Scientist: The target is a transcriptional regulator from Paenibacillus.

Target sequence: MNSEFTIAVHCLVFLSMKDECMANSEDLSHSVGTHPARVRKVLSVLRKNGYLTTKEGAHGGYLLSRPSEEIKLGELYRLVAGGSLGPNWCSGESGSNCIVSSNMQDVMGSIYDGGEEALTSYFDSISIEDVKHRIGNGEACSSSKNELSSNG

Starting minibinder sequence: SLFEEYANKINSDREMSKNGRITNQDFELNFVQIVYEYFAVLKKQYKNDKKALKDIKEKEKEAEKIFDKHNEKDEEYSDEVVDEIINILFKVLQ

Backbone model:
Amino acid sequence: MNSEFTIAVHCLVFLSMKDECMANSEDLSHSVGTHPARVRKVLSVLRKNGYLTTKEGAHGGYLLSRPSEEIKLGELYRLVAGGSLGPNWCSGESGSNCIVSSNMQDVMGSIYDGGEEALTSYFDSISIEDVKHRIGNGEACSSSKNELSSNG
Amino acid sequence: SLFEEYANKINSDREMSKNGRITNQDFELNFVQIVYEYFAVLKKQYKNDKKALKDIKEKEKEAEKIFDKHNEKDEEYSDEVVDEIINILFKVLQ
């Protein structure tokens, strides 16, 4: 799984937690914890595909264009990470007289496609709102101790 | 060499994009990631060498300007742009 998928999800969750669903690229980059140029490239892709818009001015930044409950992780996976399960290289040679060698690329290709679809289908069941709920709700504490250190 | 390793990754992905195995958008996302990983490795390797770090950071800034210019205009990275960035990677610490 490439890190751009995680950056995309992080940015959208971060924006969904802001009062106006807006933040500038510096705040987003600081939250993500990587080089700002990587974050800006991901933000550009998200904007081109209708997940974000920009507002100019002193109070400008990136703004969610779609409700967080409608944005599924599966669509983000397809956008920034699609085809990540398959290897760059597959064994076998299509011109071989060996029946295993000559068929392996097609057979494994079909198997990887099925796996990709299963993964994406699972991700389609999870929205940005669902991720936000897990983070901001603190309801993980209902199944765990609420003893995160508060002495600091 | 480190340059050859990273340049090979970029060129492999470029070939996959031209052959339709990955989309141009996937290529461009991977390309930016590979470039900044290269600089990150160099900065870690040369962390105690002020002269080397200065050159690495200058070349990193050169690459950043090119990426941001094209992002601002919603322009794809042409082969010429990709080759320009690869040349920046090649010239680091020359």

All structures and binding effects here are computed, not measured.

What happens with the binder mutations arginine 21 to asparagine, in a loop, and glutamate 64 to aspartate, in helix 3?

Colleague: Predicted affinity rises, and this variant becomes the parent. Position 21 has no stable target contact either way. Glu64 lies against the target's Ala37 and forms a salt bridge with Arg40, whereas the shorter Asp64 touches and hydrogen-bonds to its His35. That switch may explain the gain, though neither mutation is tested alone.

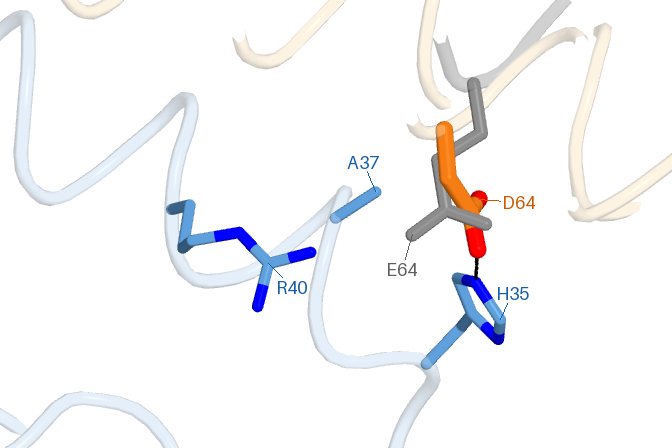
Glutamate 64 to aspartate, with the old side chain gray, the new one orange, and target His35, Ala37 and Arg40 blue. In every panel, a dashed line is a polar contact in that particular model; a bond that most other predictions lack is treated as absent in the text.

Scientist: What about aspartate 64 to lysine with asparagine 71 to leucine, both in helix 3?

Colleague: The pair is predicted to weaken binding greatly. In the parent, Asp64 bonds to target His35 and Asn71 rests on target Ser44. The variant has no reliable modelled placement. Lysine might be repelled by the target's nearby arginines, but either mutation could be responsible.

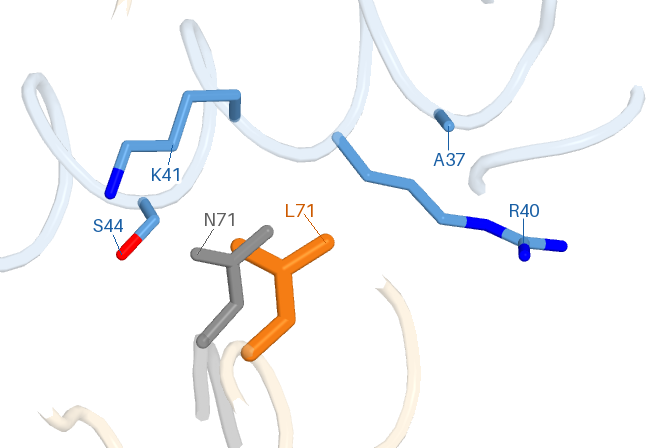
Asparagine 71 to leucine, with target Ala37, Arg40, Lys41 and Ser44.

Scientist: And leucine 29 to tyrosine in helix 2, with glutamate 60 to tyrosine in helix 3?

Colleague: That variant is far inferior by the score. The parent's Leu29 sits against target Glu4 and Val80, and its Glu60 against target His35. Bulky rings may not fit there, although the new contacts are too uncertain to tell.

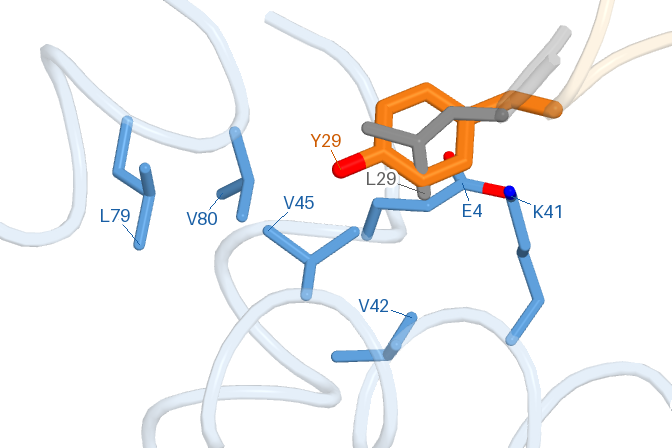
Leucine 29 to tyrosine, with target Glu4, Val42, Val45 and Val80.

Scientist: How does tyrosine 36 to arginine in helix 2 fare alongside aspartate 68 to serine in helix 3?

Colleague: Predicted affinity falls sharply, and no dependable complex emerges. The binder gives up both the ring that covers target His35 and Ala37 and the charge that pairs with target Arg40. It also becomes more positive opposite a basic surface, which is probably unfavorable.

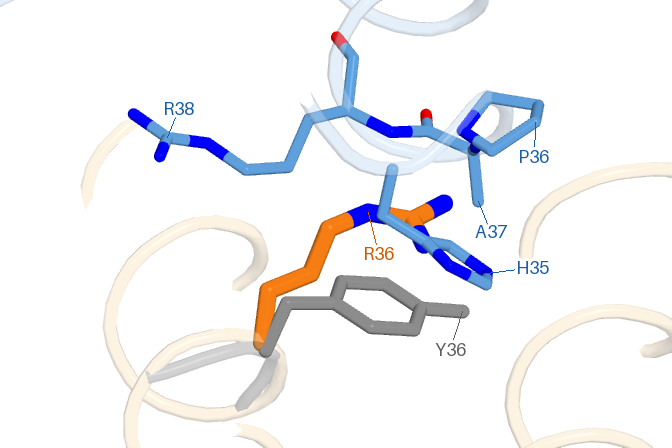
Tyrosine 36 to arginine, laid onto the parent's pose, with target His35, Ala37 and Arg38.

Scientist: What does valine 32 to tyrosine do in helix 2?

Colleague: It is predicted to be very harmful. Val32 nestles against target Arg38 and Lys41, whose side chains offer hydrocarbon stems beneath their charged tips. Tyrosine's placement is unresolved, but I suspect it is too large for that space.

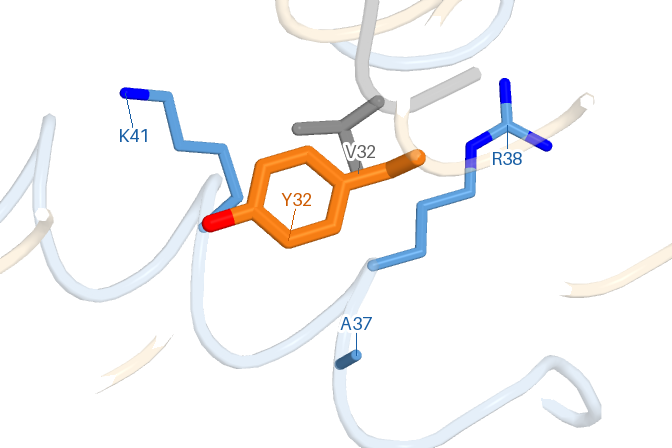
Valine 32 to tyrosine, with target Ala37, Arg38 and Lys41.

Scientist: Suppose tyrosine 36 to glutamate comes with tyrosine 77 to aspartate, in a loop?

Colleague: Together they are predicted to weaken binding severely, leaving the binder's position unclear. In the parent, Tyr36 meets target His35 and Ala37, while Tyr77 leans on target Lys41. Acids might seem suited to this basic region, but apparently cannot replace both rings.

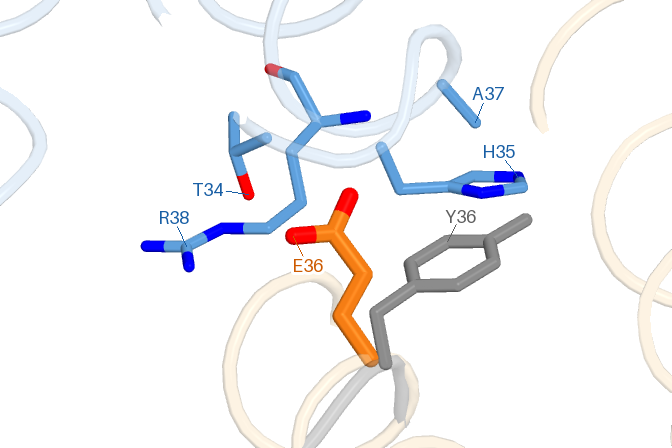
Tyrosine 36 to glutamate, laid onto the parent's pose, with target Thr34, His35, Ala37 and Arg38.

Scientist: And tyrosine 36 to glutamate alone?

Colleague: Predicted affinity again falls steeply, with no trustworthy arrangement, so this mutation is damaging even with Tyr77 intact. Glutamate probably lacks the broad surface that tyrosine lays over target His35 and Ala37.

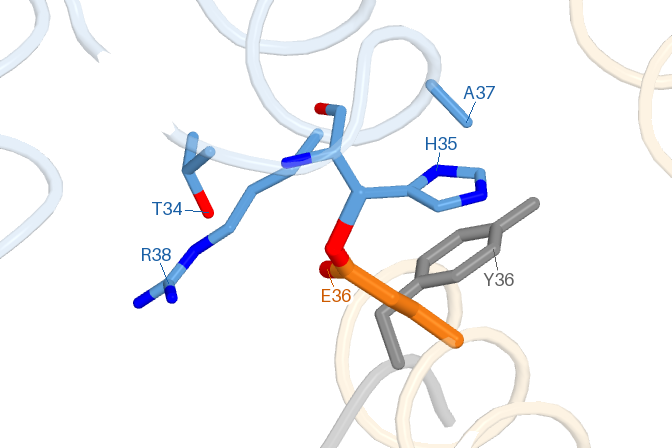
Tyrosine 36 to glutamate, with target Thr34, His35, Ala37 and Arg38.

Scientist: What comes of leucine 29 to valine?

Colleague: It is inferior by the score. Valine keeps the hydrophobic character but is shorter and less suited to a helix. It may fail to reach target Glu4 and Val80 as leucine does, though the modelled complex is too uncertain to confirm that.

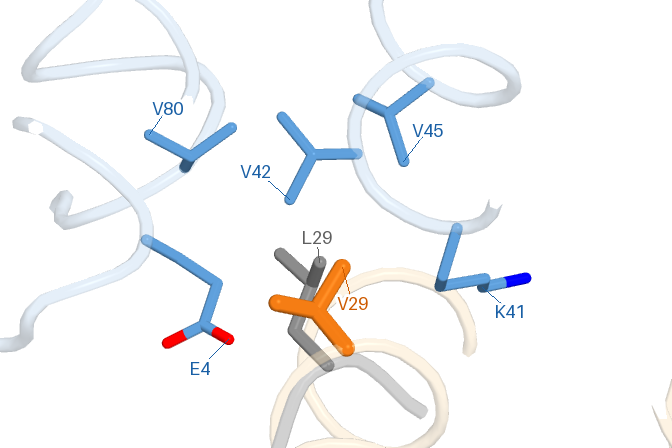
Leucine 29 to valine, with target Glu4, Val42, Val45 and Val80.

Scientist: How about tyrosine 36 to histidine with aspartate 74 to tryptophan, in a loop?

Colleague: The combination is predicted to be very harmful, and its contacts cannot be assigned. Histidine offers target His35 and Ala37 a smaller, more polar ring. Tryptophan replaces an acid that pairs with target Arg47 and touches Lys48 beside it. Either change could account for the drop.

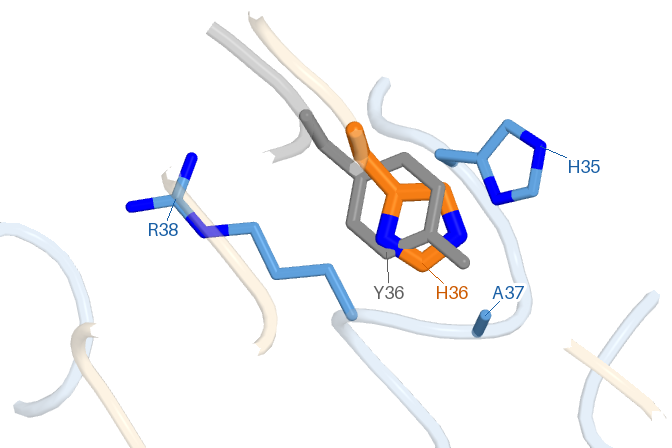
Tyrosine 36 to histidine, with target His35, Ala37 and Arg38.

Scientist: What is the effect of aspartate 64 to leucine?

Colleague: It is predicted to weaken binding greatly, with no settled binding mode. Leucine branches like aspartate, but its side chain cannot hydrogen-bond to target His35. Since glutamate also finds a polar partner from here, this position seems to prefer an acid.

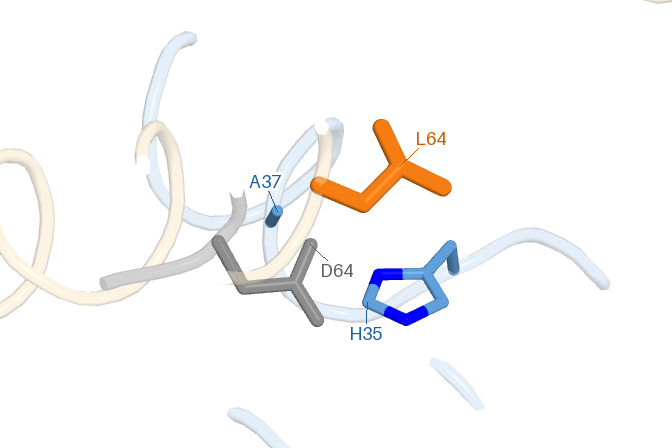
Aspartate 64 to leucine, with target His35 and Ala37.

Scientist: And asparagine 71 to tryptophan?

Colleague: Predicted affinity falls. Instead of touching target Ser44, the new ring lies against the target's Arg40 and Tyr62 and hydrogen-bonds to the latter. Binder Glu28 and Phe67 gain packing against target Lys41 and Ala37, respectively, while binder Asp74 loses target Lys48. These contacts do not readily explain the decline.

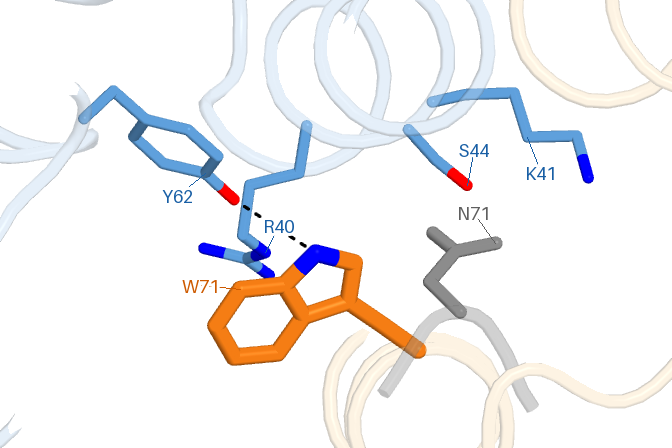
Asparagine 71 to tryptophan, with target Arg40, Lys41, Ser44 and Tyr62.

Scientist: At the same position, what about asparagine 71 to glutamate?

Colleague: It is predicted to be harmless but brings no clear gain, so the parent keeps Asn71. Glutamate trades contact with target Ser44 for a salt bridge to target Lys41. Binder Leu29 picks up target Val42 and Val45, while Asp64 loses its packing against target His35. The changes may cancel.

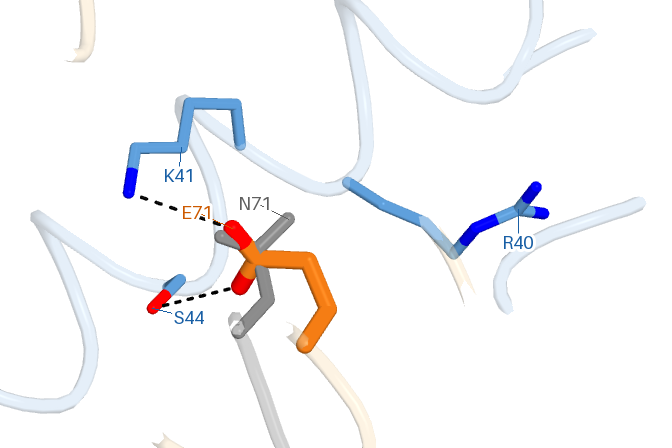
Asparagine 71 to glutamate, with target Arg40, Lys41 and Ser44.

Scientist: How does aspartate 26 to isoleucine fare in helix 2?

Colleague: It is predicted to strengthen binding greatly, and this variant becomes the parent. Aspartate only grazes target Gly82, whereas isoleucine settles against the target's Val80, Ala81 and Gly82, where a helix runs into a loop. That largely nonpolar patch probably suits a hydrocarbon better than a charge, which is costly to remove from water.

Elsewhere, binder Leu29 gains target Val42 and Val45, and binder Gln33 hydrogen-bonds to target Ser3, although Asp74 loses touch with target Lys48.

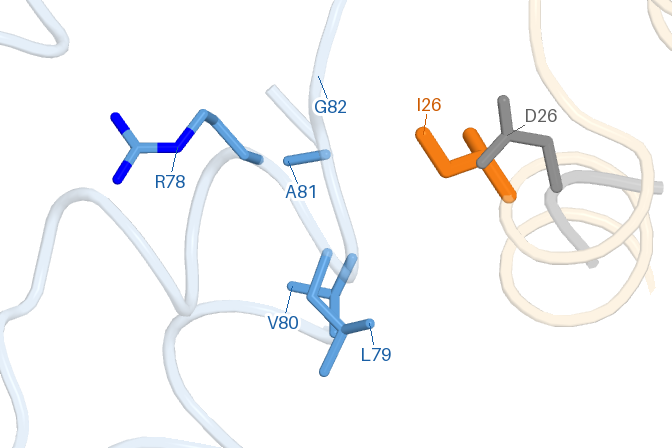
Aspartate 26 to isoleucine, with target Leu79, Val80, Ala81 and Gly82.

Scientist: What about aspartate 13 to arginine, in helix 1?

Colleague: This variant is superior by the score and is carried forward. Aspartate brushes target Asn88, and arginine only skims that residue and Ser84. Binder Ile22 gains contact with target Gly83, but hydrogen bonds disappear from binder Gln25, Asn30 and Gln33 to the target's Leu79 backbone, Asn2 and Ser3 backbone, respectively. The contacts leave the gain unexplained.

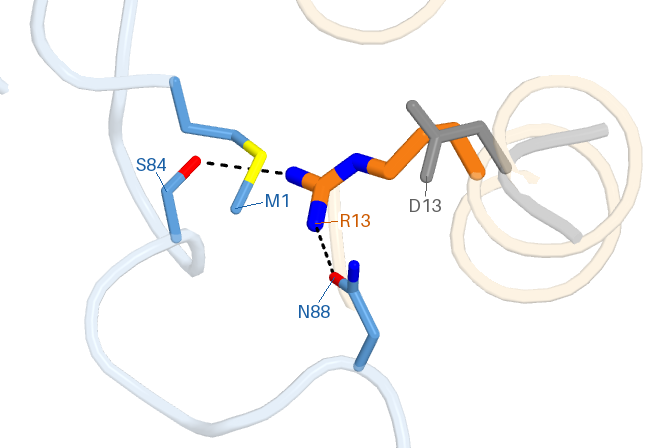
Aspartate 13 to arginine, with target Met1, Ser84 and Asn88.

Scientist: And leucine 29 to methionine with glutamate 60 to asparagine?

Colleague: Predicted affinity falls sharply. Met29 keeps most of leucine's neighbors but loses target Val42. Asn60 scarcely reaches target His35, to which glutamate hydrogen-bonds. Binder Ile22 and Tyr36 also lose target Gly83 and Ala37, respectively. New contacts from binder Asp68 to target Arg40, and from binder Asn71 to target Lys41 and Arg47, apparently fail to compensate. The two mutations' effects cannot be separated.

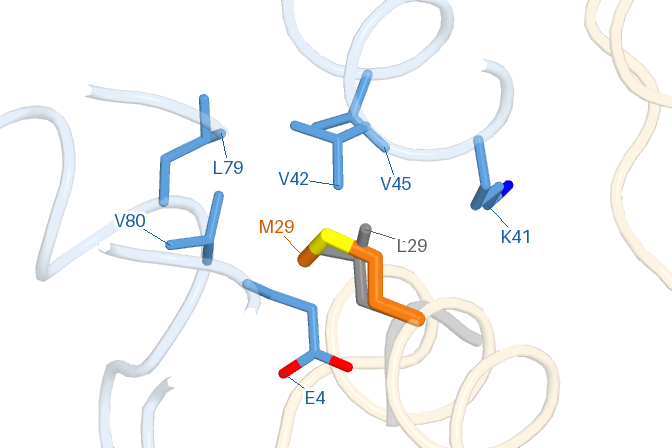
Leucine 29 to methionine, with target Glu4, Lys41, Val42, Val45 and Val80.

Scientist: Which variant ranks highest overall?

Colleague: The one combining arginine 21 to asparagine, glutamate 64 to aspartate, aspartate 26 to isoleucine and aspartate 13 to arginine. By the score, it is far superior to the start.

Its sequence: SLFEEYANKINSRREMSKNGNITNQIFELNFVQIVYEYFAVLKKQYKNDKKALKDIKEKEKEADKIFDKHNEKDEEYSDEVVDEIINILFKVLQ

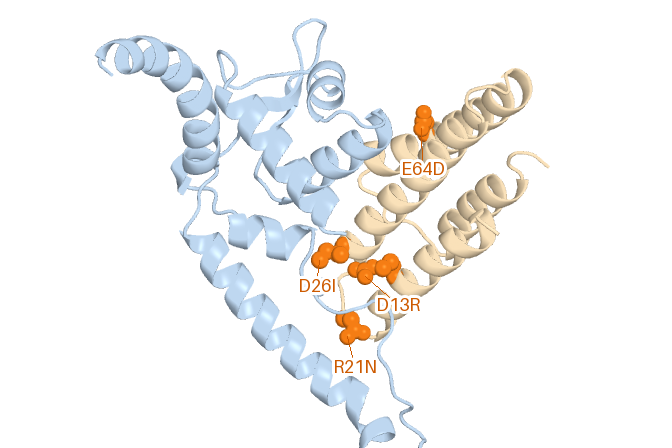
The whole final complex, with the target pale blue, the binder pale orange, and side chains that differ from the start as orange spheres.

Scientist: So what does this target want from a binder?

Colleague: The predictions favor well-sized hydrophobic side chains along helix 2: Ile26 against the target's Leu79 through Gly82, Leu29 among its Val42, Val45 and Val80, compact Val32 beside its Arg38 and Lys41, and aromatic Tyr36 over its His35 and Ala37.

Around these, the favored design places acids. Glu60 and Asp64 hydrogen-bond to target His35, while binder Glu28, Glu37, Asp68 and Asp74 pair with target Lys41, Arg38, Arg40 and Arg47, respectively, though none of those salt bridges is tested alone. Arginine is preferred to aspartate at binder position 13, for unclear reasons.

The predictions argue against aspartate at binder position 26, valine at 29, tyrosine at 32, glutamate at 36, leucine at 64 and tryptophan at 71. They favor hydrophobic groups where these fit, with polar partners kept for the target's histidine and basic residues.